Reshaping a nanobody against a PRC-barrel protein

The target was a PRC-barrel domain-containing protein from Ilumatobacter, possibly just one domain of it. The site ran from the helical V56, A57 and S58 across the strand residues Y60 and V68, and took in loops carrying P19, P70, D72 and E101.

Target sequence: MSEHLPHSTSYRGHDVVDPTHRLIGTISDVVFDDHGDPQWAVVDLGLLRSSHYLPVASGYMTESGEFVVPFDKKVVKSAPKVERNHVVDATVSRELERHYELT

Starting nanobody: QVQLVESGGGLVQPRGSLRLSCAASGFTYKIYMMSWYRQAPGKEREMVSTITSISPFTNYSDSVKGRFTISRDNAKNTVYLHMNSLKPEDTAVYYCNALYNNRRPWGQGTQVTVSS

Folding the sequences together gives this model.
């Protein structure tokens, strides 16, 4: 059983699903950290056309191209909404970290 | 490197009970989801139960619903599988698995044998 993810770095366009594979939304963009690694995924939640951040490190990409996260849609919907320019400044970062219990 | 260590397996009579433990160590990021899987001889590895931390969520395969209970001790970073009403068909190696840092690390497994 492989612990290694595929080498593909593309997240855009992949469905985000909860642990029972129910659709949460689709990744529309990725915010990178200072080292160039993916940090936040920007997820469009479908019918509402709203976008929210989620932490890339919390999920994994399946061989079929689904991004599985350990949250349900309600957790993602209640996260801070994405600004127009997809900027994650220090204030937004602290809010996201608190929301996802990263600290 | 994160490590997962299972314990608590053994030989038990039908209708008996066991508690499996999976202790996590060596992590630097939060482990949001931990699962139990099992693999019987000649069969594919299958999900048994999953637990998450943020939005408390537990899930069970149909074959174990009502008999097994998953729980988590966050202070000890340990997940338990409480197995009751055991049947011979529950005989398998039970593996702990986590979702960690874009990976799915596995433990080494613990043998559960339910003799008839």

Both chains are numbered sequentially, without an antibody scheme. Every structure and binding effect here was computed, and none was measured. In each round, a script made replacements in the reference, the best design so far.

We begin with R103->K + R104->Q, in the binder's CDR3, where the arginines had touched the target's E3 and Y60, respectively. The pair was predicted to weaken the interaction. No reliable pose emerged; losing R104's hydrogen bond to Y60 may have contributed.

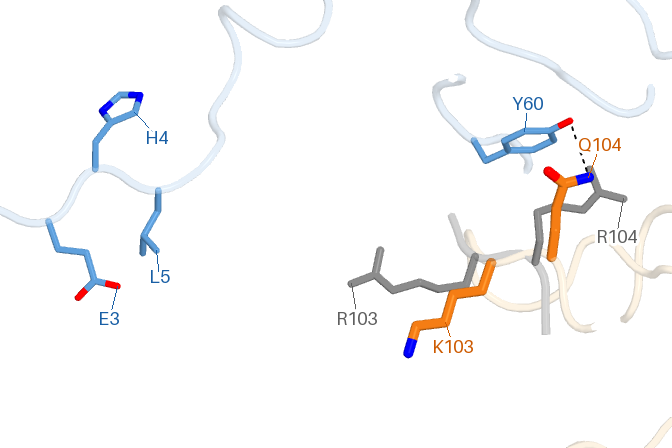
R103->K + R104->Q, with old side chains gray, new ones orange, and target residues including E3 and Y60 blue. Each close-up shows one of several predicted models, with close polar atoms joined by dashes; the description keeps to bonds found in a majority of the models.

Round two tried N102->Q, where the CDR3 asparagine had hydrogen-bonded to the backbone of target V56, A57 and G59. The replacement was roughly neutral for predicted affinity and was not kept. The longer glutamine retained the A57 bond but exchanged the others for one to target Y11, apparently an even trade.

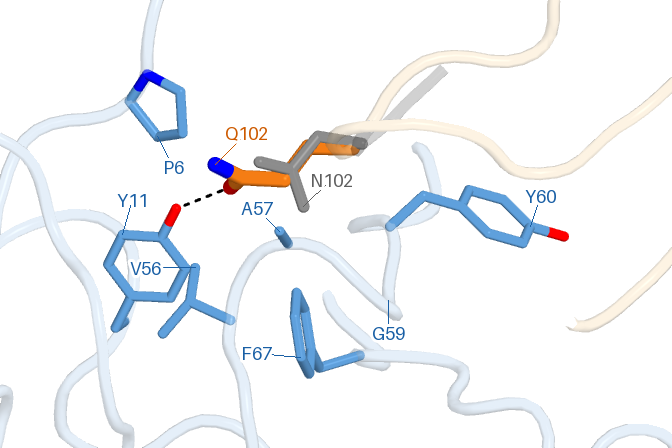
N102->Q near target Y11, V56, A57 and G59.

Next came L99->Q, at a CDR3 leucine lying against target S58, G59 and Y60. This rendered the modelled binder far less sticky. It could not be placed with confidence, so there were no contacts to explain why.

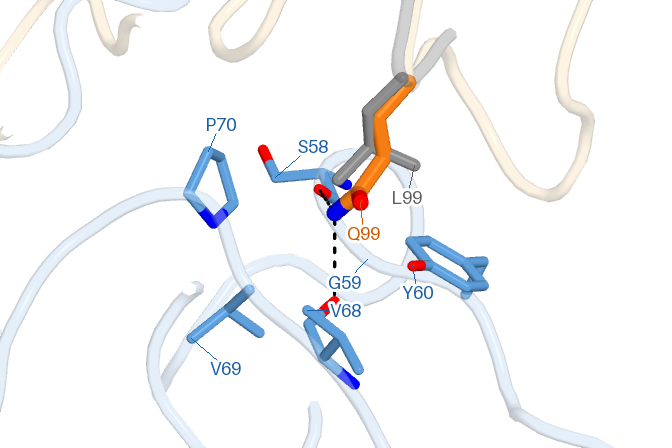
L99->Q near target S58, G59 and Y60.

Round four made N101->T + N102->L. Binder N101 had grazed target A57, beside N102's backbone bonds. Under this pair, predicted affinity fell steeply, and the pose became uncertain. Leucine's side chain cannot form hydrogen bonds, a possible cause, although threonine may share the blame.

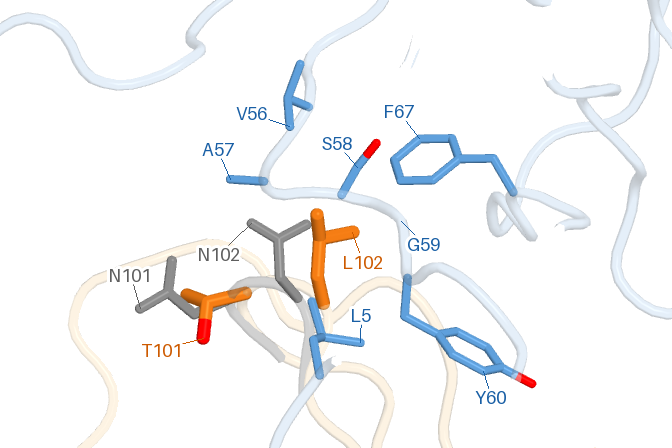
N101->T + N102->L, laid onto the earlier design's pose, near target V56, A57 and G59.

In S55->K + R104->K, the CDR2 serine had hydrogen-bonded to target D72, and the arginine to Y60. If tested, this variant would be expected to finish far behind the reference. With no dependable pose, neither lysine could be singled out.

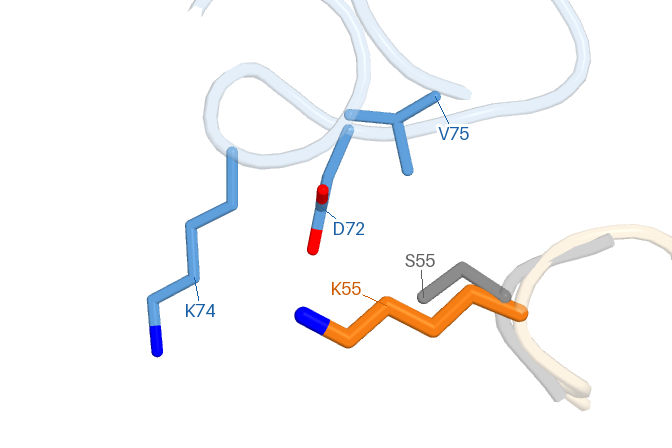
S55->K near target D72, K74 and V75.

Round six tried Y32->L + I54->E. The CDR1 tyrosine had contacted target S58, P70, F71 and L102 and bonded to the backbone of target Y100. The CDR2 isoleucine had nestled against target F71, V75, Y100 and E101. The interaction was predicted to weaken greatly, with no settled pose. Glutamate probably suited that largely nonpolar patch poorly, especially beside another acid.

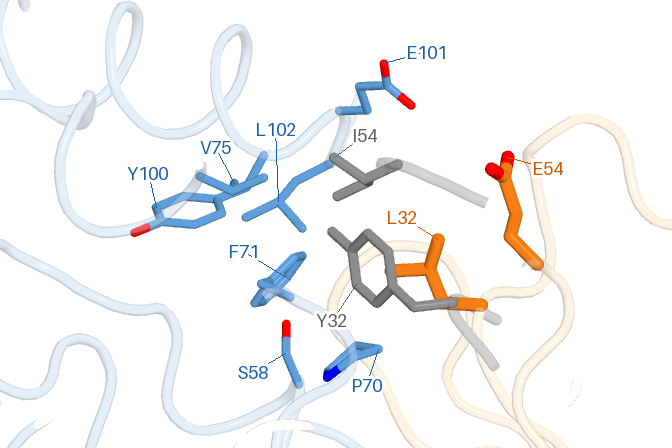
Y32->L + I54->E near target P70, F71, V75 and Y100.

Y32->K + T52->V changed the same tyrosine and a CDR2 threonine resting on target P70. These replacements sharply reduced computed affinity and left the placement unclear. Burying a charge near P70 and F71 may have been costly.

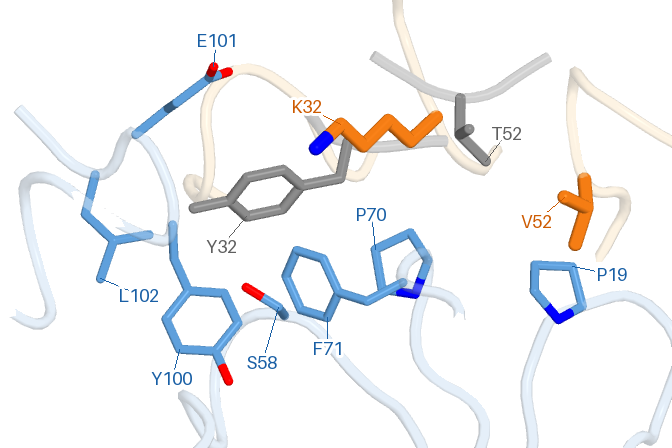
Y32->K + T52->V near target P70 and F71.

Round eight, Y32->I + R103->T, again changed that tyrosine, along with the arginine touching target E3. It made the modelled binder much less sticky, without a trustworthy pose. Isoleucine could not reproduce tyrosine's side-chain hydrogen bond, which perhaps mattered.

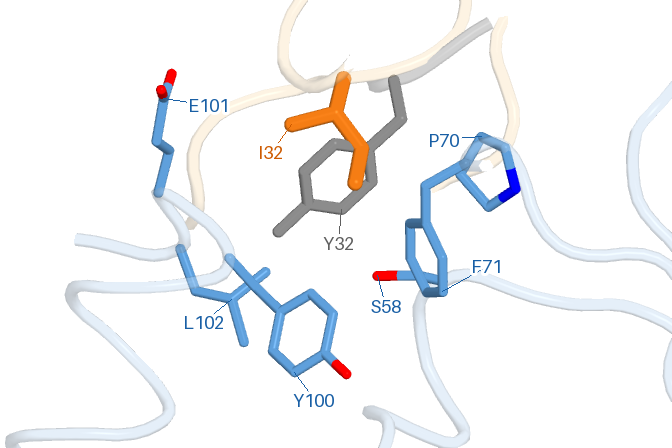
Y32->I near target S58, P70 and Y100.

Then came S55->R, at the serine bonded to target D72. Predicted affinity moved upward, and this became the reference. Arginine formed a salt bridge with D72 and lay along target K74 and V75, gains that presumably outweighed the nearby positive charge of K74.

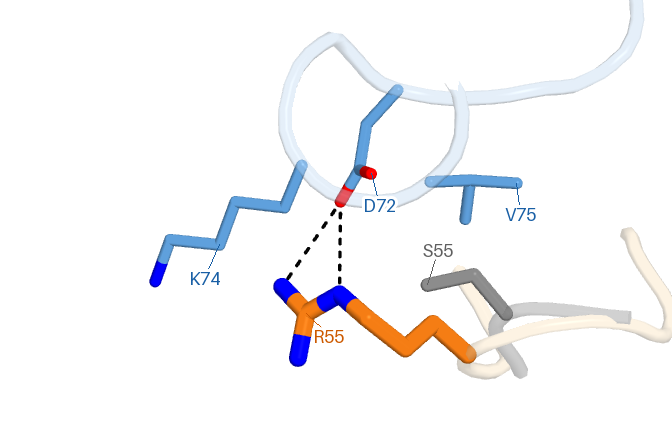
S55->R near target D72, K74 and V75.

Round ten made R55->F + R104->Y, replacing the arginines against target D72 and Y60. This variant would be expected to trail the reference badly. No convincing pose was found, and phenylalanine's inability to form the salt bridge was a plausible factor.

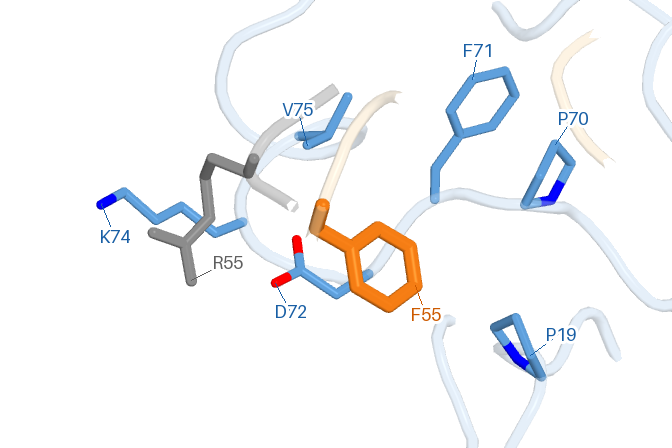
R55->F near target D72, K74 and V75.

In F57->D + L99->A, the CDR2 phenylalanine had covered target P19 and T20, and the leucine G59 and Y60. The predicted interaction weakened severely, and the pose was unresolved. Shrinking both side chains probably sacrificed packing in two places.

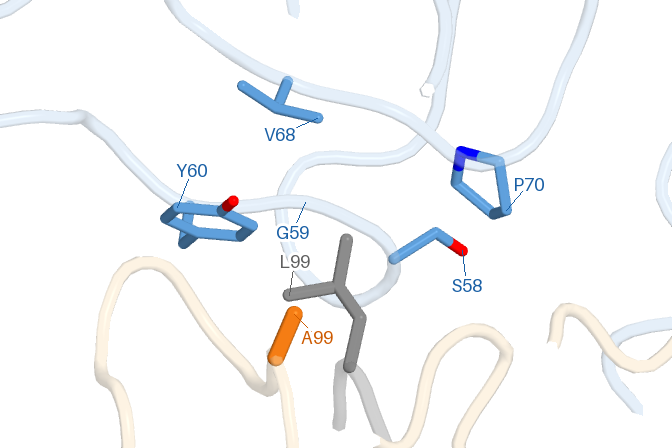
L99->A near target G59 and Y60.

Round twelve tried Y32->F + I54->Y, at the two residues sharing target F71 and Y100. The replacements reduced predicted affinity. Phenylalanine lost the backbone bond to target Y100, while the new tyrosine gained one to target H99. Binder K30 and R55 also lost their salt bridges, suggesting that the bulkier residue at 54 disturbed its neighbours.

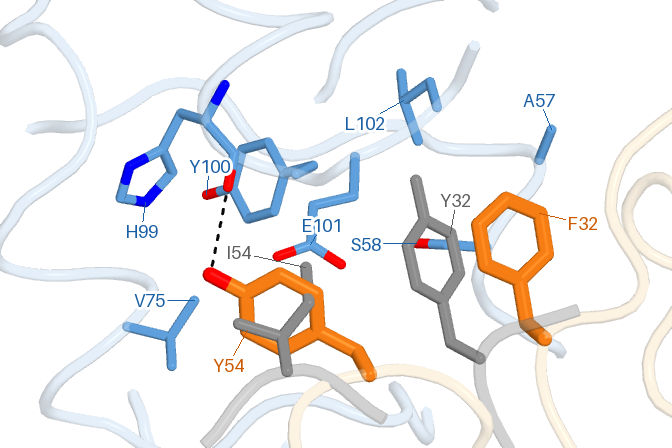
Y32->F + I54->Y near target S58, V75, H99 and Y100.

I54->Q then changed only the isoleucine against target F71, V75 and Y100. It rendered the modelled binder far less sticky, with no credible pose. That patch seemed to favor a nonpolar partner over an amide.

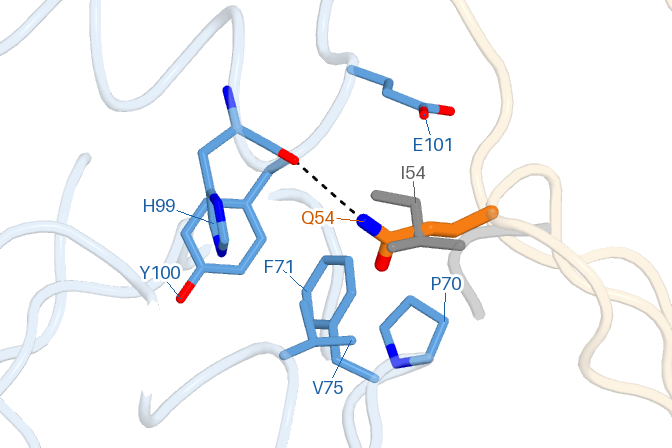
I54->Q near target F71, V75 and Y100.

Round fourteen made K30->T + L99->H. The CDR1 lysine had formed a salt bridge with target E101, and the leucine had met G59 and Y60. Computed affinity dropped a long way, and the placement was doubtful. Either the lost charge or a poorly fitting ring could have been responsible.

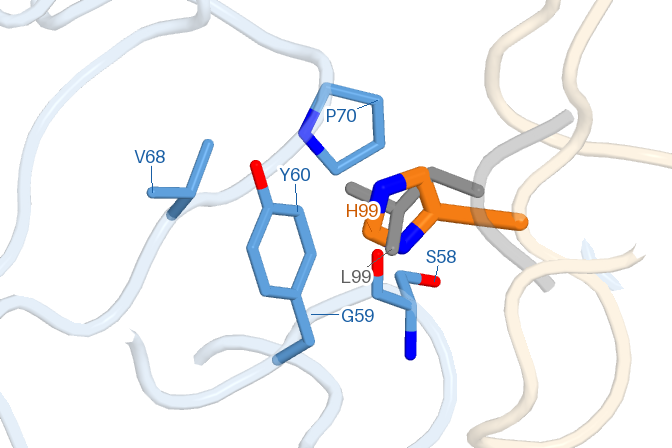
L99->H near target S58, G59 and Y60.

In N59->S + Y100->I, the binder's CDR2 asparagine had only brushed target T20, and its CDR3 tyrosine A57. This design would be expected to fall far behind the reference. Serine still brushed T20, and isoleucine made no lasting contact. Such small contact changes did not explain the loss.

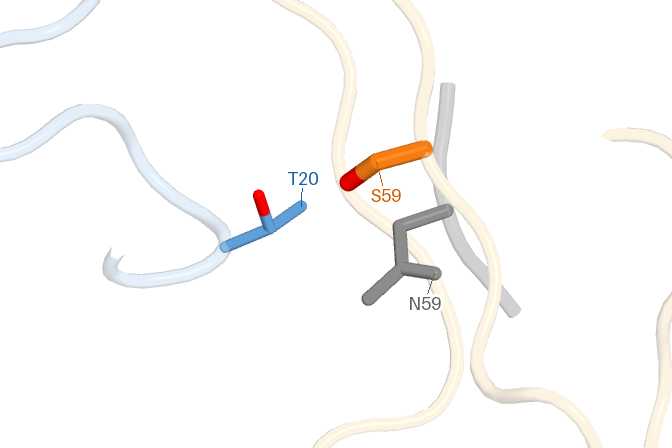
N59->S near target T20.

Round sixteen combined Y32->Q + N102->Q. The tyrosine had touched target S58, P70 and F71 and bonded to Y100, while the asparagine had bonded to the V56, A57 and G59 backbone. The predicted interaction strengthened greatly, giving a new reference. Q32 kept the Y100 bond and the P70 contact and added a hydrogen bond to S58, while Q102 again reached target Y11. The earlier neutral result for N102->Q pointed toward Q32 as the cause, though that test preceded R55.

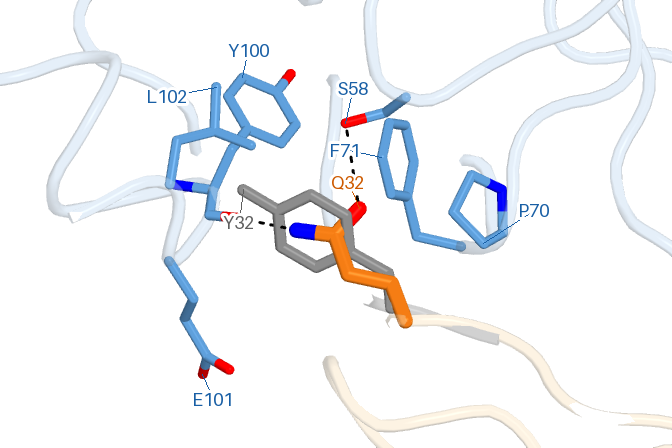
Y32->Q near target S58, P70 and Y100.

I54->V + F57->L changed the CDR2 residues on the target's F71 patch and P19 loop. These replacements greatly reduced predicted affinity. Both kept their partners, and leucine added target D18, but binder Q32 lost its bond to target Y100. The smaller side chains may have seated the binder less snugly.

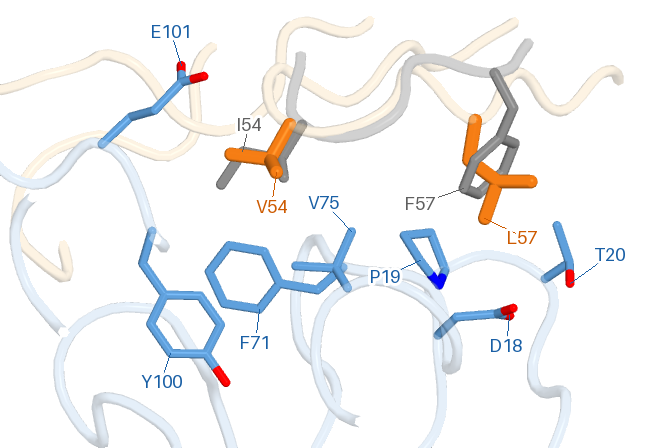
I54->V + F57->L near target P19, T20, F71 and V75.

Round eighteen tried L99->Q + N101->D. The leucine had lain against target S58, G59 and Y60, and the asparagine's backbone had bonded to that of A57. The pair rendered the modelled binder stickier and was kept. Q99 hydrogen-bonded to the backbone of target S58 and V68 while still touching Y60, and D101 preserved the A57 bond. Since L99->Q alone had fared badly in round three, any benefit from it probably depended on D101 or the intervening replacements.

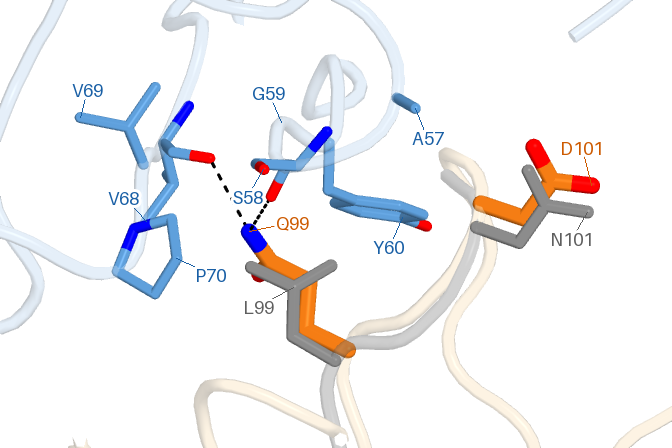
L99->Q + N101->D near target A57, S58, Y60 and V68.

That design was the best overall, carrying Y32->Q + S55->R + L99->Q + N101->D + N102->Q. Its modelled interface was confident, and it was predicted to bind far better than the start.

Final nanobody: QVQLVESGGGLVQPRGSLRLSCAASGFTYKIQMMSWYRQAPGKEREMVSTITSIRPFTNYSDSVKGRFTISRDNAKNTVYLHMNSLKPEDTAVYYCNAQYDQRRPWGQGTQVTVSS

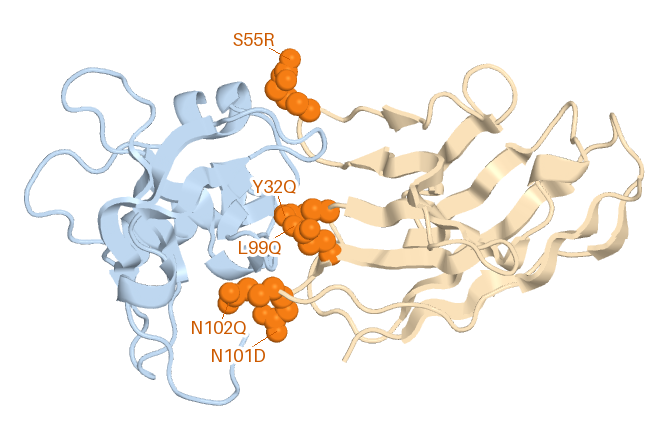
The final complex, with the target pale blue, the binder pale orange, and side chains that differ from the start as orange spheres.

So what did this target want? The predictions favored a nonpolar core, with binder I54 against target F71, V75 and Y100, and binder M33, T52 and F57 covering the target's two prolines. Beside it, they favored arginine at binder 55, pairing with target D72. They also favored hydrogen bonding to the target's backbone and polar side chains: glutamine at binder 32 for S58 and Y100, at 102 for Y11, and, only in the later design with D101, at 99 for S58 and V68.

The predictions argued against a polar residue at binder 54. More tentatively, because these replacements came in pairs, they disfavored resizing I54, shrinking F57, putting a nonpolar or charged side chain at 32, and giving up R104 against target Y60.